# A minibinder against a Bacteroidota helix-turn-helix regulator

A histidine stands out from a helix in the middle of this site, with small nonpolar residues to one side and lysines and arginines to the other. It belongs to the target, a helix-turn-helix transcriptional regulator from Bacteroidota. All structures and binding effects here are inferred by computation, not observed.

Target: MSAQLGNLEETILLLILILKDDDAYGVSIADAYLEKMNKTISIPAVHTVLKRLEDKGLVKSVLGDASPVRGGKRKRIYTVSKLGLSALNESKESRMMLWNMVPATSILK

Starting binder, 90 residues: SEERLRRRRELAARILRYVARRYGRKAYYFAEYFLYYMYYGPAYAEAKYDYLLRLYSSDEQKAKEEMDDAFSELEDDEEFEKLLDELEDA

The predicted pose of the binder on its target:
């Protein structure tokens, strides 16, 4: 069985993919969360999730270029690993399977 | 239990003291959010974070960047990770 995903873990993985060629780091991920989910998430909360994802091997990180705006400090940039992509696909398929099982009568008025 | 809860509180206090000593007052408040999130849930932690962000910066975006840098350093801090693991196991 591949790694299991919590709801916020799945969302953060998707946001990293949505950012694509833009740097995905704590601030850009939090900003994307607000933009796409219409809801705030703090920088510390993003890092908590990123740490869990990295410990599970679902993301990788590297230090980006030094920036004068950050006093020469480098951004820690995240990408989704192969295992992370596999976990996302599995989660999507499981969710779709359950939706397909929902009786039409449960939706009717 | 009361004994387990007391031990967890004591470990959290050690983490906060470590972070304050290692990273100074500003980093201490940012790391405090991490502990609130773990113990009291996201709603409480978000309320504290929003207040702290406004208290310590006239430039919200700059404060976000500083927090990101501090948390990235914490992720590389082996001593912080050991303390956090002790708390998770308590």
């Amino acid at each position: 069985m591949s790694a299991q995903l919590g709801n916020l873990e799945e969302t953060i993985l998707l946001l990293i993919l949505i950012l694509k060629d833009d740097d995905a780091y704590g601030v850009s991920i939090a900003d994307a969360y607000l933009e796409k989910m219409n809801k705030t998430i703090s920088i510390p909360a993003v890092h908590t999730v990123l740490k869990r994802l990295e410990d599970k091997g679902l993301v990788k990180s590297v230090l980006g270029d030094a920036s004068p705006v950050r006093g020469g400090k480098r951004k820690r940039i995240y990408t989704v690993s192969k295992l992370g992509l596999s976990a996302l696909n599995e989660s999507k398929e499981s969710r779709m399977m359950l939706w397909n099982m929902v009786p039409a009568t449960s939706i009717l008025k | 239990s009361e004994e387990r809860l007391r031990r967890r509180r004591e470990l959290a206090a050690r983490i906060l003291r470590y972070v304050a000593r290692r990273y100074g007052r500003k980093a201490y408040y940012f790391a405090e959010y991490f502990l609130y999130y773990m113990y009291y849930g996201p709603a409480y932690a978000e309320a504290k974070y929003d207040y702290l962000l406004r208290l310590y910066s006239s430039d919200e975006q700059k404060a976000k960047e500083e927090m990101d840098d501090a948390f990235s350093e914490l992720e590389d801090d082996e001593e912080f990770e050991k303390l956090l693991d002790e708390l998770e196991d308590a």

The binder lays helix 4 across that histidine, H47, while helices 2 and 3 meet the target's S42 and P44. Each design mutates the baseline, the best binder so far.

## Helix 2 and the polar face of helix 4

The first design combines Y33L and K64E, and its predicted binding is weaker than the baseline's. On helix 2, leucine still rests against the target's P44 but cannot keep tyrosine's hydrogen bond to S42. On helix 4, glutamate gives up lysine's salt bridge to the target's D31 and its packing on V27. The charge reversal is a plausible cause, though it is not tested alone.

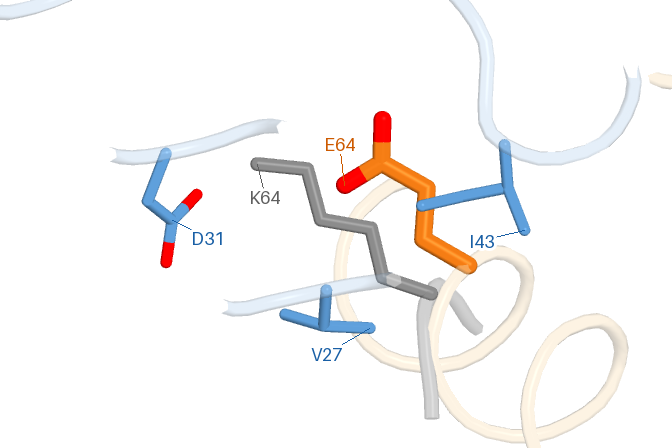
K64E near the target's V27, D31 and I43, with the old side chain gray, the new one orange and target residues blue. In every panel, a dashed line is a polar contact in that particular model; the text counts only contacts that most of the models share.

I'd call Y33I with S72A neutral for predicted binding. Isoleucine also keeps the target's P44 and loses S42, which now hydrogen-bonds to the binder's Y37. Alanine settles against the target's R76, which serine only grazed. Gains and losses may cancel, and the baseline stays.

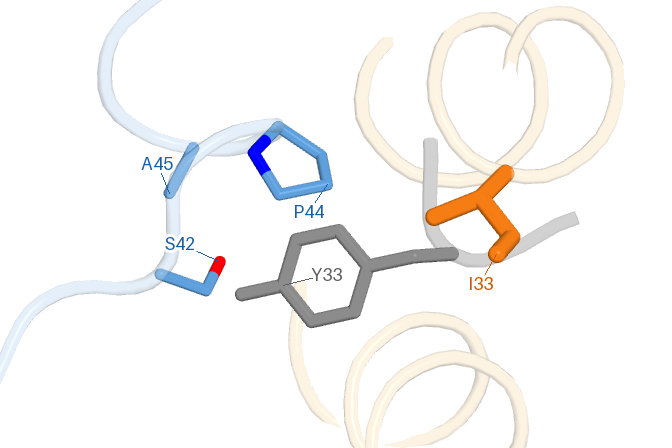
Y33I beside the target's S42, P44 and A45.

In the model, E65T with E75D appears to compromise binding severely. Both sit on helix 4, where E65 reached the target's Y25, V27 and R70, and E75 hydrogen-bonded to its H47 and Y78. The shorter replacements may fall short of these partners, but no reliable pose emerges to show it.

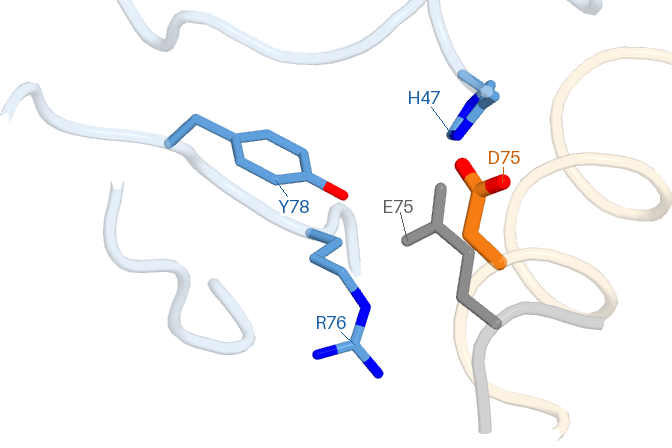
E75D, laid onto the earlier design's pose, with the target's H47, R76 and Y78.

Next is K64R alone, with computed binding on par with the baseline's. Arginine does lysine's job, pairing with the target's D31 and lying across V27 and I43. Nearby binder carboxylates lose the target's R70, and E65 and D69 turn to its K75. The mutation is not kept.

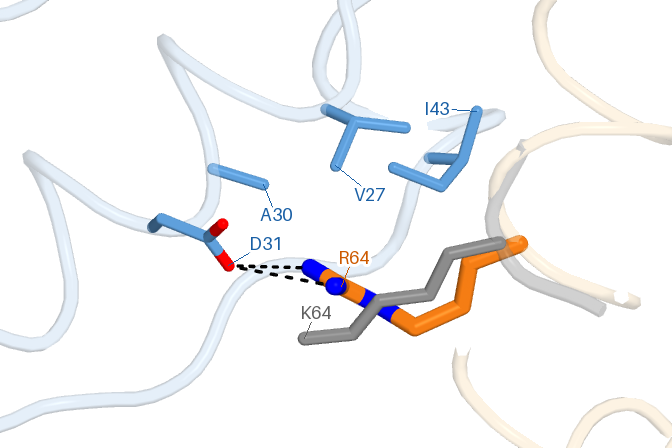
K64R with the target's V27, A30, D31 and I43.

## The middle of helix 4 and its neighbors

I'd call M67F a predicted loser for binding. Methionine covers the target's I43 and P44, while phenylalanine touches only I43. A flexible chain probably follows this surface better than a rigid ring.

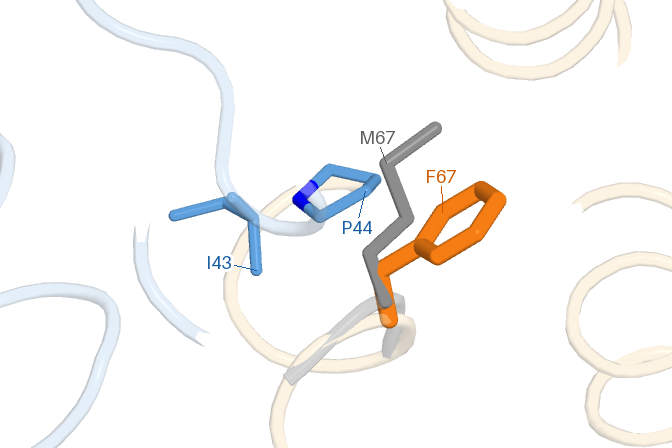
M67F against the target's I43 and P44.

D68F with E81D appears, by prediction, to weaken binding greatly. D68 hydrogen-bonded to the target's H47 and G26 backbone, packed against Y25 and V27, and paired with R70. E81, on helix 5, paired with the target's K51. The variant cannot be placed with confidence. A ring may crowd the space at 68, though the shorter acid at 81 could contribute.

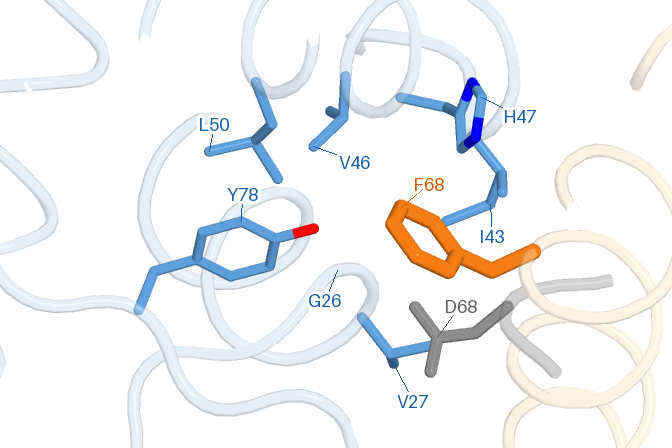
D68F among the target's G26, V27, I43, V46, H47, L50 and Y78.

For D69N with F71V, modelled binding is far weaker than the baseline's. Asparagine lacks the charge that paired D69 with the target's R70, and valine lacks the ring that spanned its P44 and H47. With no dependable pose, I cannot separate the effects.

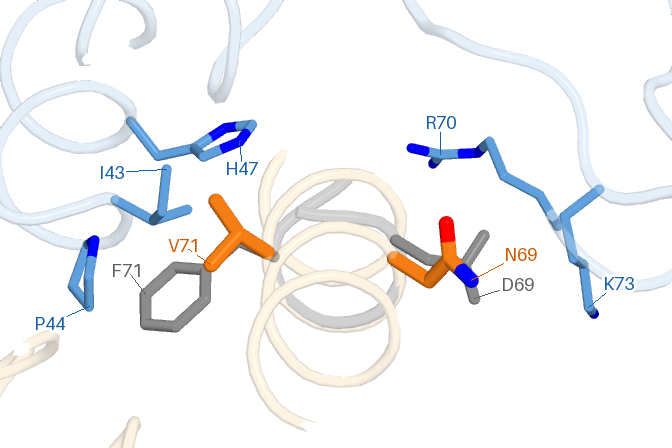
D69N and F71V, laid onto the earlier design's pose, with the target's I43, P44, H47, R70 and K73.

I'd call E46L with D68L a heavy loser in predicted binding. E46, on helix 3, hydrogen-bonded to the target's S42, and D68 to its H47 and G26. Leucine's side chain can form none of these bonds, and the binder's placement is again uncertain.

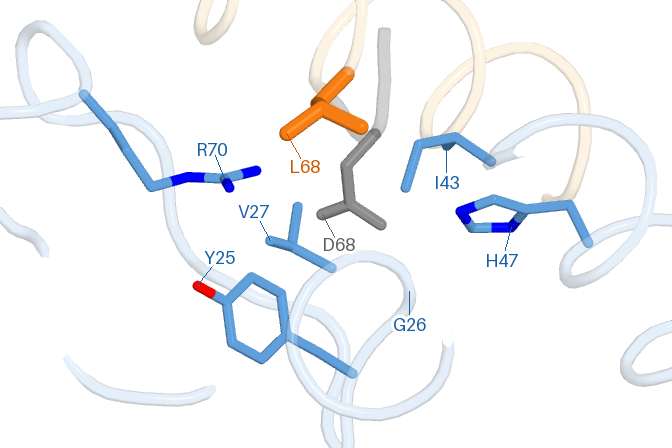
D68L, laid onto the earlier design's pose, with the target's Y25, G26, V27, I43, H47 and R70.

According to the calculation, F34S appears to compromise binding. This helix 2 phenylalanine only brushes the target's T48, and serine makes no lasting contact. So small a loss hardly explains the result; the ring may also support the binder's own fold.

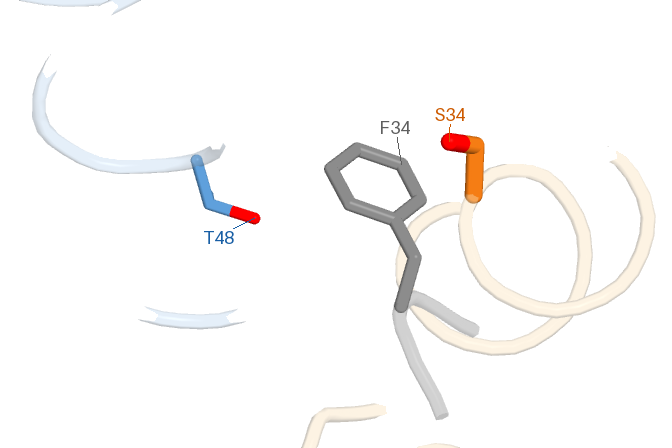
F34S near the target's T48.

With D68Y alone, predicted binding is weaker than the baseline's. Aspartate's network with the target's G26, H47 and R70 gives way to an unresolved pose. As with phenylalanine and leucine, I suspect too much bulk, which a hydroxyl does not offset.

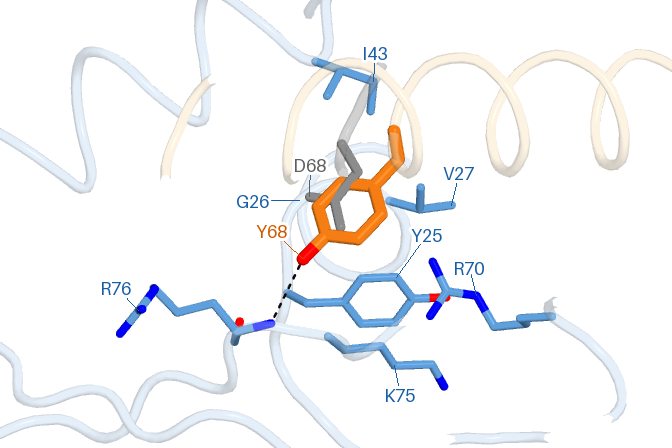
D68Y among the target's Y25, G26, V27, I43, R70, K75 and R76.

## Along helix 4 and into helix 5

I'd call E75F a predicted winner for binding. Glutamate hydrogen-bonded to the target's H47 and Y78 but sat close to its like-charged E54. Phenylalanine packs against H47 and K51 instead, probably relieving repulsion while covering the histidine ring and lysine's hydrocarbon stem. Helix 2 also gains contacts: Y33 with the target's A45 backbone, F34 with K51, and M38 with R52. This design becomes the baseline.

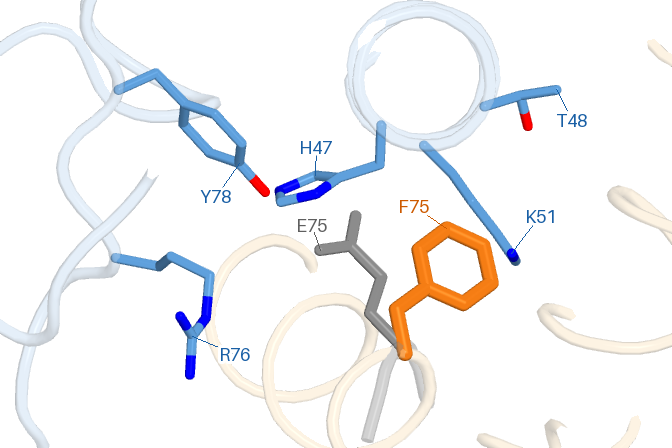
E75F with the target's H47, T48, K51, R76 and Y78.

In the prediction, K64R with S72N appears to boost binding. Arginine retains the target's D31 and V27, though not I43. Asparagine lightly touches the target's H47 and R76, as serine did, and extends toward R70, R74 and Y78. K64R was neutral on the earlier baseline, which hints at a role for N72 without isolating it. Both mutations carry forward.

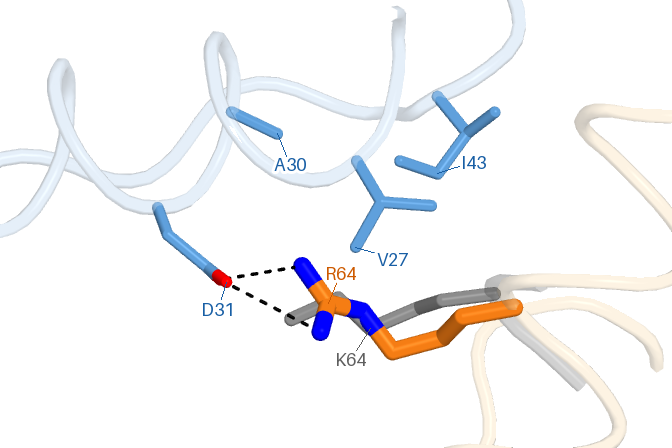
K64R beside the target's V27, A30, D31 and I43.

The design with E65D and E81Y has weaker computed binding than this baseline. Aspartate holds on to the target's R70 but no longer reaches Y25 or V27. Tyrosine lies against the target's K51, shedding both E81's salt bridge to it and an unfavorable approach to D55. Either lost reach or lost charge could be responsible.

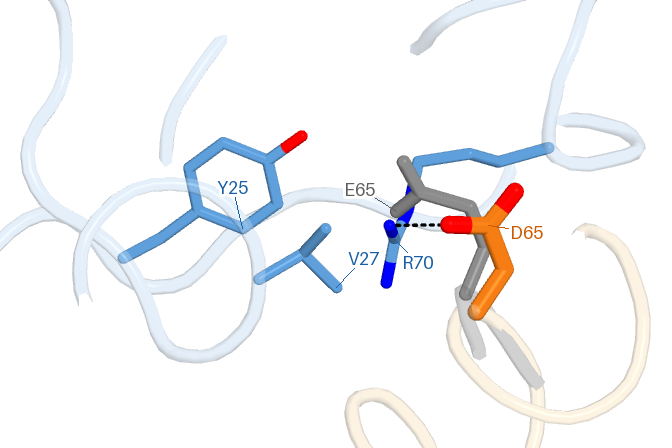
E65D with the target's Y25, V27 and R70.

I'd call L87I a loser for modelled binding. Neither residue at this helix 5 position keeps contact with the target, so the contacts offer no explanation. Isoleucine's branching near the backbone may suit the helix less well.

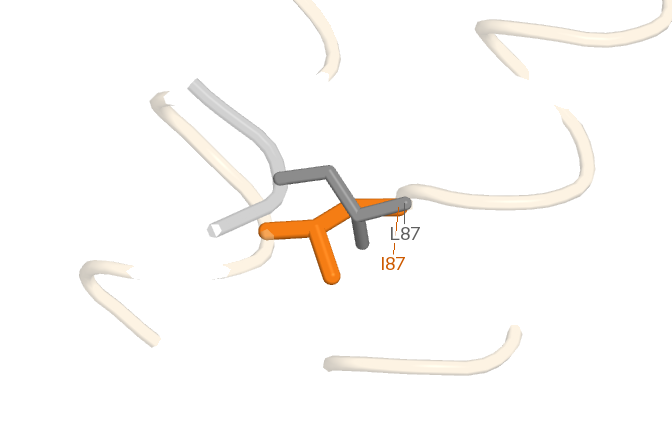
L87I, with no target residue close enough to draw.

## Around the target's H47

Computationally, N72T with F75E appears to compromise binding badly. Threonine, like asparagine, only skims the target. Glutamate forms a salt bridge with the target's R76, but surrenders the ring's packing on H47 and K51 and again approaches E54. The binder's Y33 and F34 lose packing too. This fits the earlier gain from E75F, although N72T may add to the loss.

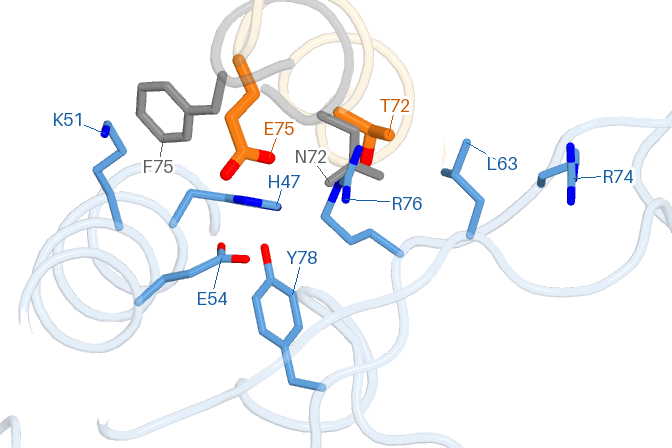
F75E and N72T with the target's H47, K51, E54, L63, R74, R76 and Y78.

For R22K with D68S, predicted binding is stronger than the baseline's. Position 22, on helix 1, has no persistent target contact before or after. Serine hydrogen-bonds to and packs against the target's H47, letting go of Y25, G26, V27 and R70. Meanwhile, the binder's Y33 and Y49 pick up the target's S42. A small polar residue may fit more easily here without burying a charge, but neither mutation is tested alone. Both are kept.

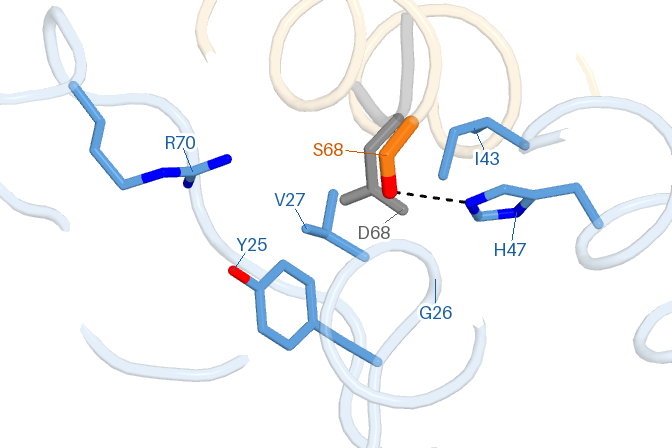
D68S among the target's Y25, G26, V27, I43, H47 and R70.

## The whole interface

That design is the best overall, carrying R22K, K64R, D68S, S72N and E75F. Its interface is confidently modelled, and its predicted binding is far stronger than the starting binder's.

Final binder: SEERLRRRRELAARILRYVARKYGRKAYYFAEYFLYYMYYGPAYAEAKYDYLLRLYSSDEQKAREEMSDAFNELFDDEEFEKLLDELEDA

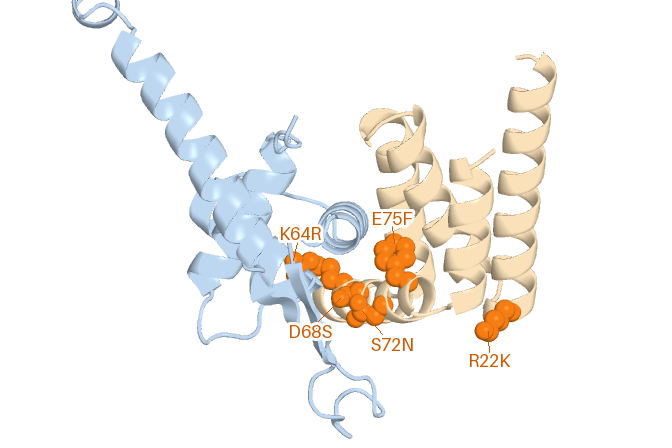
The final complex, with the target pale blue, the binder pale orange and side chains that differ from the start as orange spheres.

The predictions favor a binder that surrounds the target's H47 with rings at 71 and 75 and a small hydrogen-bonding residue at 68. Phenylalanine at 75 has the clearest support, as the only gain made by a single mutation. Flexible M67 suits the target's I43 and P44, while Y33, F34, Y37 and M38 line the same target helix through to R52. The binder's Y33 and E46 supply hydrogen bonds to the target's S42.

Around this core, the favored designs match charges: lysine or arginine at 64 for the target's D31, E65 and D69 for R70, D76 for R76, and E81 for K51. Much of that evidence comes from paired mutations, and D76 is never varied. The predictions disfavor bulk at 68, a ring at 67, serine at 34, and an acid at 75 near the target's E54.